Designing a minibinder for a bacterial oxidoreductase C-terminal domain-containing protein

Target sequence: MASRCPTALFPGSGQNQYDLRLQTIGLSSGYDQTVVRGEPNDRKFSVVYLRKGVVIAIDCVNAVKDYVEGRALVEARARIAADILADSRVTLKSMANS

Starting binder sequence: ESPFVRALRRLKAAVRSDPESFLRALIAVRRAFAEEFPDGAELLGLLIRRDPDDPDGKLYITIRFEDEDGREVEVEVPQ

Here is the predicted structure of the unmutated complex.
């Protein structure tokens, strides 16, 4: 029996149905640098706020894994190189364990 | 209209614009929240949704934050 593709769930390519889920960690006051992880064009990314090299806050746009894993970095006031933070192939969990 | 509500309205307008404008609007919302609620409230997140049945595509904003007592509060932003 062939499964039916549920095309009714996506009526028309390019519909203006949009969902922004912002999840935030920490307080960004006093930041001096931001680092973007992921793809802003896809509305799936995180912004890491740094103050003098210390991770103080993270904004997660449709990025639940970064939200779950990033709290440890903020709580620890971790120092992570900006180029490592920017590499979304490196999980925030692995940065907290290093 | 408070600066935080204005920042939210600008984020809503920017949600479909170029990534740089969207990113700037996002950062501005964080800043405006901290200025409006200096007593330790923490923004936890927000949701912007479209009603798929609305031909005009009206956007709705819900905000979540943690008040100074540690309680999570959820509010829908008036249009």
């Amino acid at each position: 029996m062939a499964s039916r593709c549920p095309t009714a769930l996506f009526p028309g390519s390019g519909q203006n149905q949009y969902d922004l889920r912002l999840q935030t960690i920490g307080l960004s006051s006093g930041y001096d640098q931001t680092v973007v992880r992921g793809e802003p064009n896809d509305r799936k990314f995180s912004v890491v706020y740094l103050r003098k090299g210390v991770v103080i806050a993270i904004d997660c746009v449709n990025a639940v894994k970064d939200y779950v894993e990033g709290r440890a970095l903020v709580e620890a006031r971790a120092r992570i190189a900006a180029d490592i933070l920017a590499d979304s192939r490196v999980t925030l969990k692995s940065m907290a364990n290093s | 209209e408070s600066p935080f509500v204005r920042a939210l309205r600008r984020l809503k307008a920017a949600v479909r614009s170029d990534p740089e404008s969207f990113l700037r609007a996002l950062i501005a919302v964080r800043r405006a929240f901290a200025e409006e609620f200096p007593d330790g409230a923490e923004l936890l997140g927000l949701l912007i949704r479209r009603d798929p049945d609305d031909p005009d595509g009206k956007l709705y904003i819900t905000i979540r934050f943690e008040d100074e007592d540690g309680r999570e509060v959820e509010v829908e932003v008036p249009q």

All structures and changes in binding described here are computed predictions, unconfirmed by measurement.

1. The binder variant with Arg16 to Pro and Arg30 to Leu is predicted to bind far less strongly than the starting design, which remains the parent. Arg30, in helix 2, forms a salt bridge with target Asp59 and hydrogen bonds to target backbone, which a leucine side chain cannot do. Arg16 makes little contact, but proline may distort helix 1. The variant cannot be placed reliably, so both explanations are tentative.

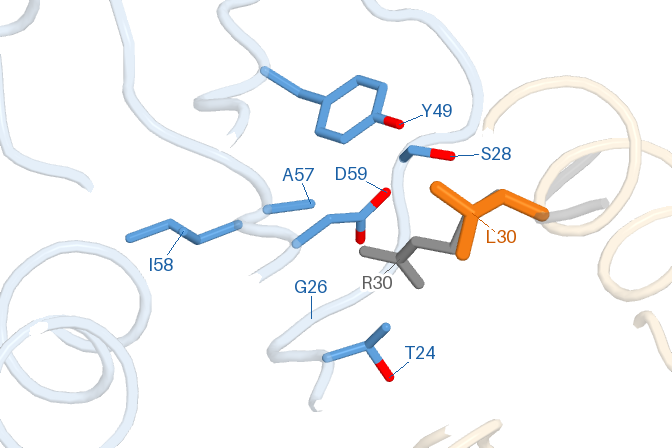
Arg30 (gray) to Leu (orange), overlaid on the parent's pose, with target residues including Thr24, Gly26 and Asp59 in blue. These views use one predicted model apiece and draw its polar contacts as dashes; the text counts only contacts that most of the models share.

2. There is reason to expect that Leu46 to Ile with Arg50 to Pro leaves binding about the same. In strand 1, isoleucine keeps the backbone hydrogen bond and packing with target Leu22, though not the packing with Leu20. In the following loop, proline gives up arginine's contact with target Tyr18. These lost contacts appear dispensable, but neither substitution is kept.

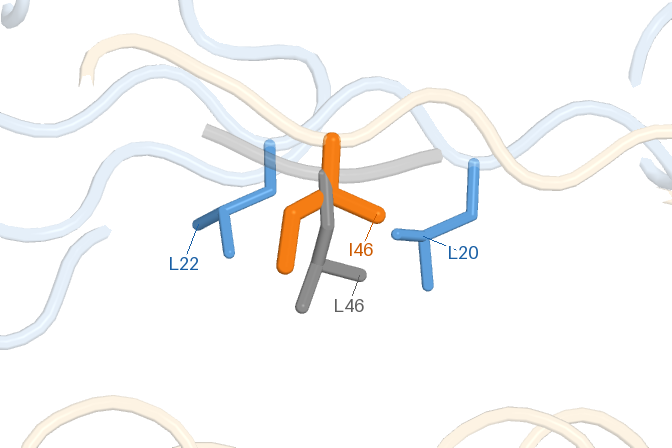
Leu46 to Ile beside target Leu20 and Leu22.

3. The prediction for Leu23 to Val with Glu42 to Ala is strongly affinity-enhancing. In helix 2, valine retains contact with target Phe45 and adds Pro40, while binder Ile27 gains target Thr34 and Val47. In strand 1, alanine loses glutamate's hydrogen bond to target Gly26. A shorter side chain may seat the helix better, and removing a carboxylate may lower the cost of shedding water, but the contributions cannot be separated. This design becomes the parent.

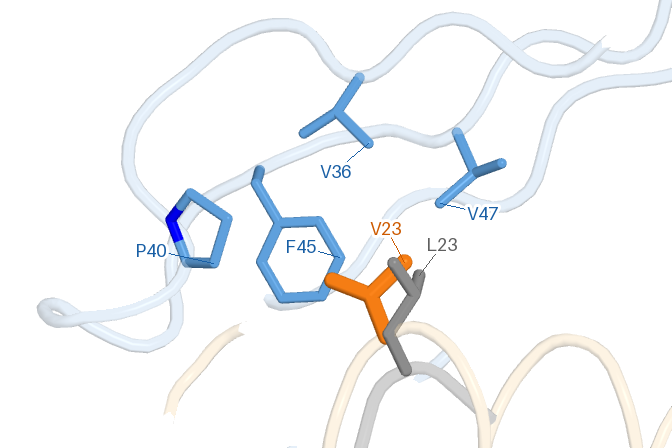
Leu23 to Val among target Val36, Pro40, Phe45 and Val47.

4. As modelled, the variant with Ile48 to Trp and Arg50 to Gly binds much less strongly. Ile48 lies against target Leu20 and pairs with the backbone there, whereas tryptophan only grazes the target. Glycine removes a salt bridge to target Asp19. Binder Leu44 also loses its bonds to target Thr24, suggesting that the pairing loosens along strand 1. The parent stays.

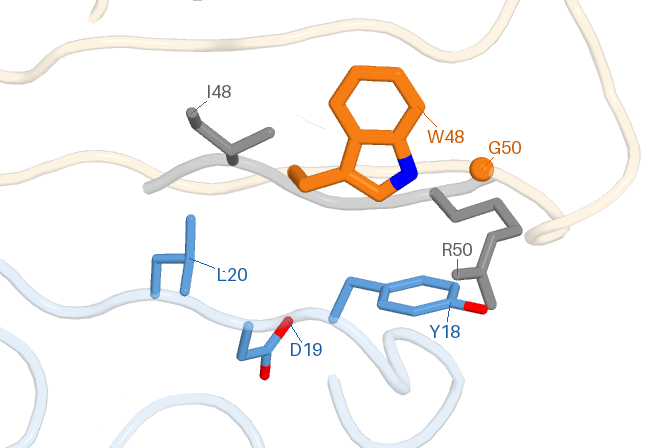
Ile48 to Trp and Arg50 to Gly near target Tyr18, Asp19 and Leu20.

5. Val23 to Tyr with Leu46 to Val is expected to make binding much weaker. Tyrosine leaves target Pro40 and Phe45 for Val36, Val47 and a hydrogen bond to Thr34. Binder Ile27 loses its own contacts with target Thr34 and Val47, perhaps displaced by the ring. Val46 keeps the strand pairing, though its shorter side chain may also contribute. Neither substitution is retained.

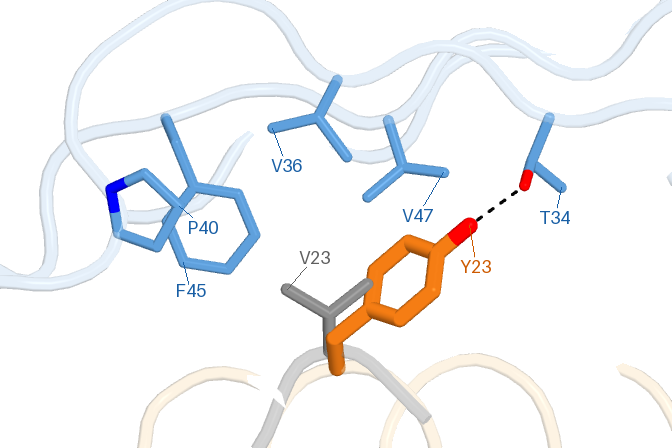
Val23 to Tyr with target Thr34, Val36, Pro40, Phe45 and Val47.

6. Ile27 to Ala with Ile48 to Pro is computed to be strongly affinity-reducing. Alanine gives up the packing of helix 2 against target Thr34, Val47 and Tyr49. Proline has no amide hydrogen to donate, and the backbone bonds to target Asp19 and Leu20 disappear. The binder shifts on the target, plausibly because helix and strand both lose anchors. The parent is unchanged.

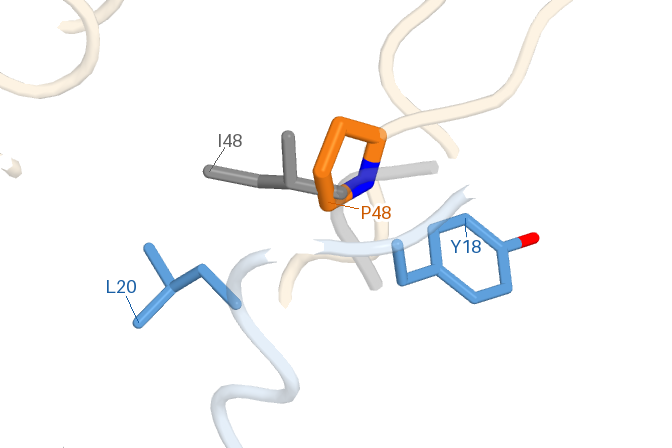
Ile48 to Pro near target Tyr18 and Leu20, with the parent overlaid on the new pose.

7. The variant with Ile27 to Leu and Leu46 to Glu is predicted to bind far less strongly. Leu27 keeps target Tyr49 but loses Thr34 and Val47. Glu46 preserves the backbone bond to target Leu22 without the side-chain packing. A charge beside this nonpolar residue is probably costly, and the altered branching at position 27 may add to the loss. The design is set aside.

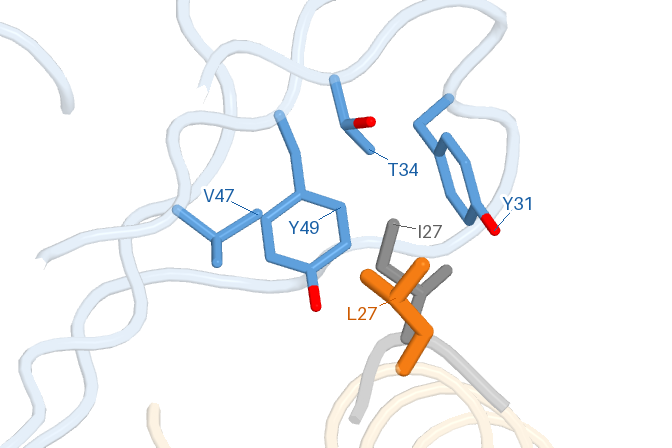
Ile27 to Leu among target Tyr31, Thr34, Val47 and Tyr49.

8. There is reason to expect that Gly45 to Ser with Leu46 to Ile makes binding much weaker. The contacts do not explain this: position 45 in strand 1 only brushes the target either way, and Ile46 holds target Leu22 as before. Since Ile46 is tolerated in design 2, suspicion falls on serine, which may lack room where glycine fits, although that comparison involves a different parent. Both substitutions are dropped.

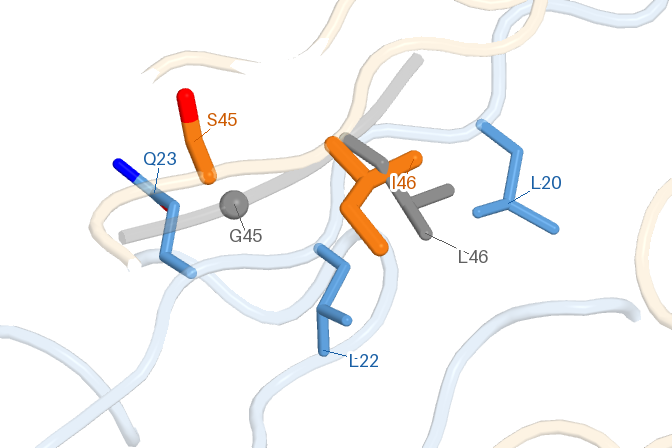
Gly45 to Ser and Leu46 to Ile beside target Leu20, Leu22 and Gln23.

9. The prediction for Arg16 to His with Leu26 to Ile is roughly affinity-neutral. His16 gains a backbone-mediated hydrogen bond with target Arg43. In helix 2, position 26 exchanges target Leu22 and Phe45 for Asp59 and Val61. Other contacts come and go across the interface, and the gains and losses seem to cancel. The parent is retained.

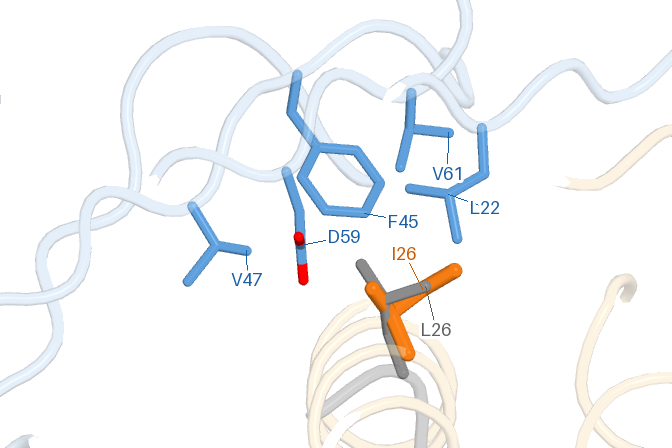
Leu26 to Ile among target Leu22, Phe45, Asp59 and Val61.

10. The variant with Pro19 to Gly and Asp53 to Arg is predicted to bind more strongly. At the start of helix 2, proline's packing against target Pro40 and Asn41 gives way to a backbone hydrogen bond with Asn41. The backbone of binder Ala14 also gains a bond to target Arg43, perhaps helped by glycine's flexibility. Loop position 53 has no lasting target contact in either form, although its charge reversal could act at a distance. Both substitutions pass into the new parent.

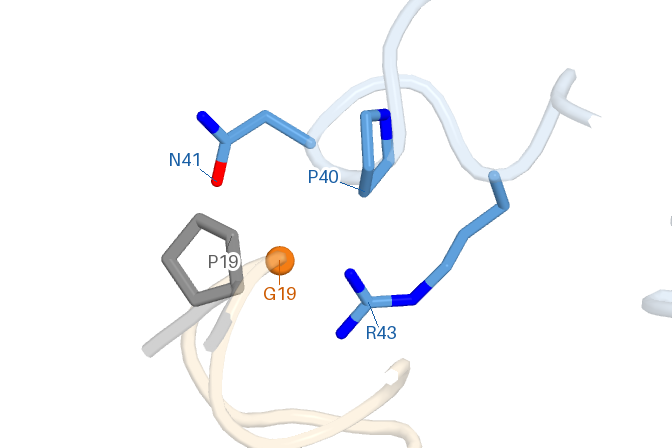
Pro19 to Gly beside target Pro40, Asn41 and Arg43.

11. Asp18 to Leu with Leu26 to Lys is expected to make binding far weaker. Loop residue Asp18 hardly meets the target, whereas Leu26 rests on target Leu22 and Phe45. Placing a charge in that hydrophobic patch is the likelier problem, but the variant has no dependable pose in which to check this. The parent stays.

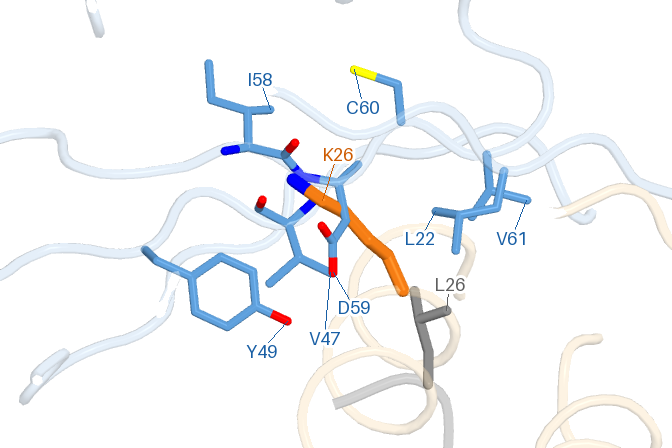
Leu26 to Lys, overlaid on the parent's pose, near target Leu22, Val47, Asp59 and Val61.

12. Ile48 to Leu with Arg49 to Trp is computed to be affinity-reducing. Leucine keeps the packing and backbone bond with target Leu20 and adds a backbone bond with Asp19. Tryptophan lies against target Tyr18, which arginine only skims. These apparent gains on strand 1 leave the outcome unexplained, a reminder that added contacts need not improve a design. Neither substitution is kept.

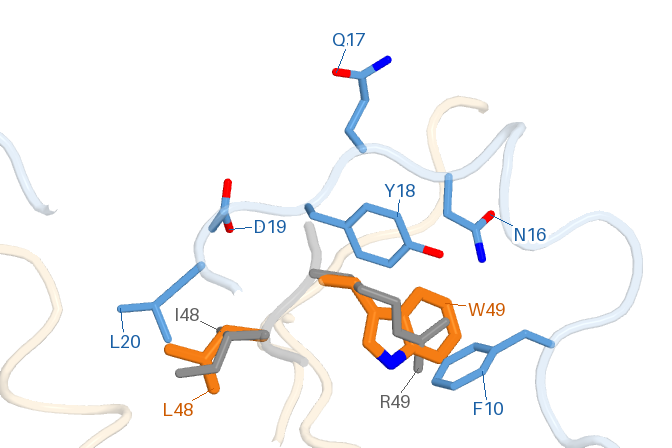
Ile48 to Leu and Arg49 to Trp near target Tyr18, Asp19 and Leu20, with the parent overlaid on the new pose.

13. As modelled, the variant with Phe22 to Tyr and Leu46 to Phe binds much less strongly. In helix 2, Tyr22 keeps target Arg43 and Phe45 but loses Leu20, and binder Ala14 loses its bond to target Arg43. Phe46 retains the contacts with target Leu22. The added hydroxyl, the bulkier strand residue or both may fit poorly against this nonpolar surface. The parent is unchanged.

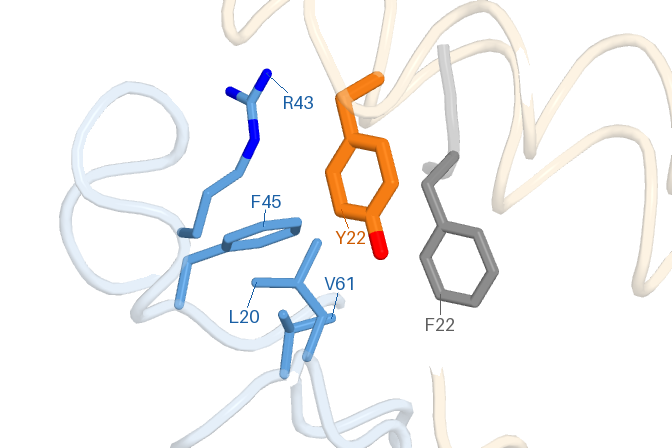
Phe22 to Tyr among target Leu20, Arg43, Phe45 and Val61.

14. There is reason to expect that Leu46 to Arg with Arg50 to Lys makes binding far weaker. Arg46 loses both the packing and the backbone bond with target Leu22, and the pairing with target Thr24 slips from binder Leu44 to Leu43. Lys50 conserves the loop's charge and meets target Tyr18. Together with design 7, this suggests that neither sign of charge suits position 46. The design is set aside.

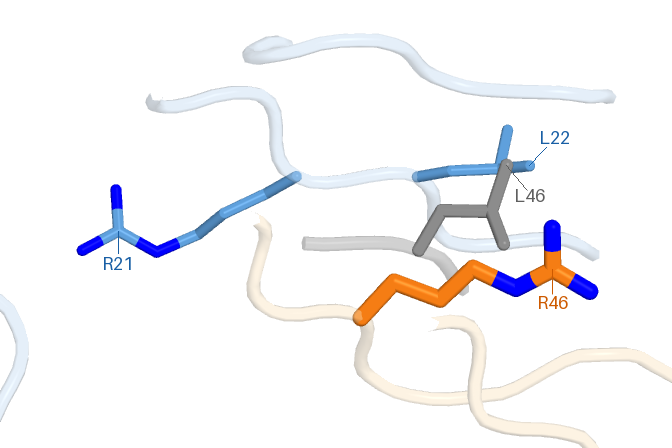
Leu46 to Arg beside target Arg21 and Leu22, with the parent overlaid on the new pose.

15. The prediction for Phe22 to Met with Arg49 to Tyr is about affinity-neutral. Methionine keeps target Arg43 but loses Leu20 and Phe45, and binder Ala14 and Ser17 lose their bonds to target Arg43. The new tyrosine reaches target Arg4 and Pro6, while binder Val15, Val23 and Leu26 gain packing. Compensation is plausible, so the phenyl ring is not necessarily dispensable. The parent stays.

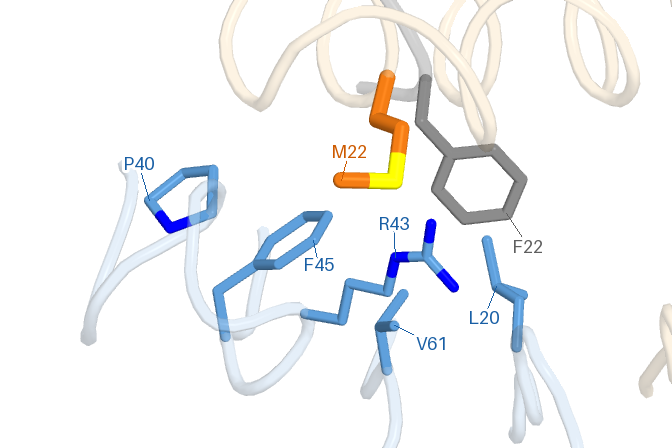
Phe22 to Met with target Leu20, Pro40, Arg43 and Phe45.

16. The variant with Arg30 to Tyr and Arg49 to Asn is predicted to bind less strongly. Tyrosine still lies against target Thr24 and Asp59 and hydrogen bonds to Thr24, but the salt bridge and the bond to target Gly26 are gone. Position 49 makes little contact in either form, so the missing charge at position 30 is the likelier cause. Both substitutions are dropped.

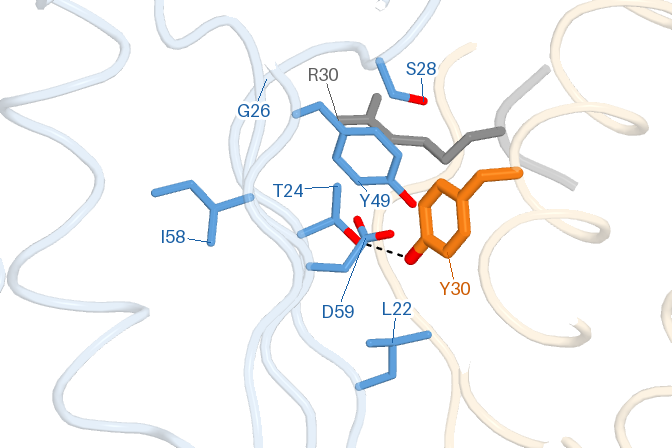
Arg30 to Tyr near target Thr24, Gly26 and Asp59.

17. Val23 to Tyr with Pro52 to Asn is expected to make binding weaker. This time tyrosine keeps target Pro40 and Phe45 and adds Val36, while loop residue Asn52 settles against target Asn16. The contacts offer no clear reason for the decline. Tyr23 also appears in design 5, hinting that the ring is too large, though losing proline may loosen the loop. The parent is retained.

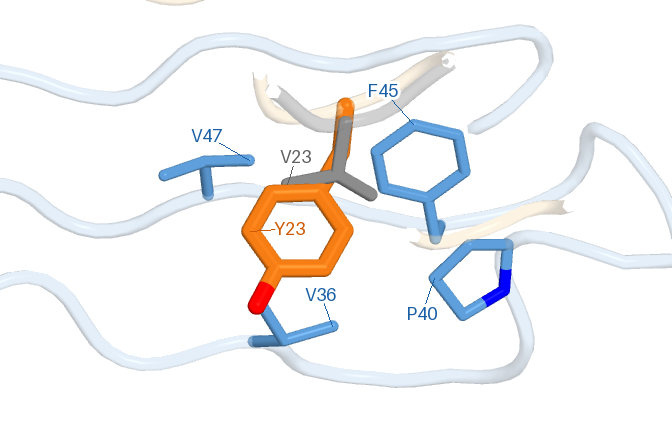
Val23 to Tyr among target Val36, Pro40, Phe45 and Val47.

18. Arg30 to Leu with Leu46 to Tyr is computed to be strongly affinity-reducing. Leucine touches target Tyr49 and Asp59 but offers nothing polar to that carboxylate or to the backbone of target Gly26. Tyr46 keeps target Leu22, yet binder Ala14 loses its bond to target Arg43, as in design 13, which also has a ring at position 46. Either substitution may contribute, and neither is kept.

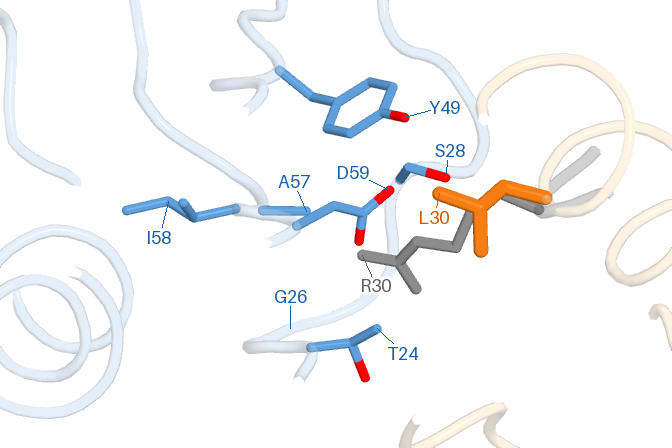
Arg30 to Leu near target Thr24, Gly26, Tyr49 and Asp59.

19. The variant with Ala14 to Pro and Ile48 to Met is predicted to bind far less strongly. Binder positions 14, 15 and 17 all lose their backbone bonds to target Arg43, consistent with proline distorting the end of helix 1. Met48 still touches target Leu20, but its backbone pairs with target Tyr18 instead, suggesting a rearranged strand. The parent stays.

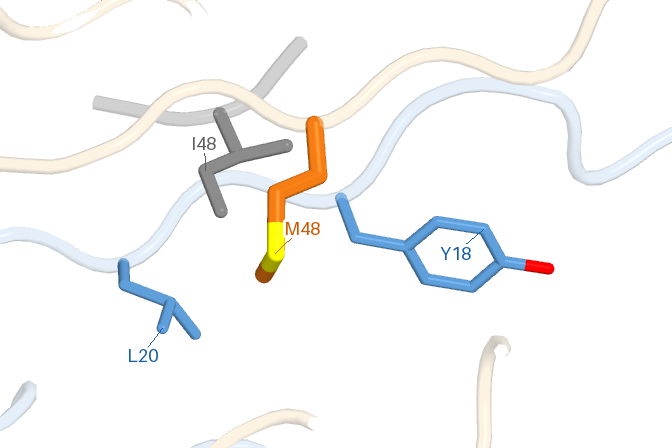
Ile48 to Met beside target Tyr18 and Leu20.

Design 10 is the best overall. It carries Pro19 to Gly, Leu23 to Val, Glu42 to Ala and Asp53 to Arg, has a confidently modelled interface, and is predicted to bind far more strongly than the starting design.

Final binder sequence: ESPFVRALRRLKAAVRSDGESFVRALIAVRRAFAEEFPDGAALLGLLIRRDPRDPDGKLYITIRFEDEDGREVEVEVPQ

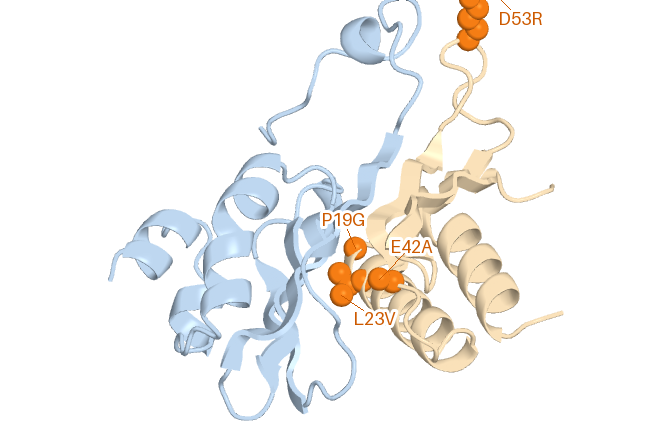
The final complex, with the target pale blue, the binder pale orange and the side chains that differ from the start as orange spheres.

Because substitutions come in pairs, the preferences of single positions are inferences. The predictions favor a binder strand whose residues 44, 46 and 48 pair with the backbone of target Thr24, Leu22 and Leu20, respectively. They favor glycine at 45, leucine or perhaps isoleucine at 46, and isoleucine at 48.

On binder helix 2, the predictions favor nonpolar side chains of matched size: Phe22 and Leu26 over target Leu20, Leu22 and Phe45, a compact Val23 by target Pro40, and Ile27 against target Val47 and Tyr49. Binder Met22 and Ile26 are tolerated in the pairs tried. The favored polar anchors are binder Arg30, which engages target Asp59 and Gly26, and the binder backbone from Ala14 to Gly19, which engages target Arg43 and Asn41. Binder Ala42 and Arg53 accompany the gains while making little or no contact.

The predictions argue against charge at binder positions 26 and 46, aromatic rings at 23, 46 and 48, proline at 14, 16 and 48, and the loss of arginine at 30.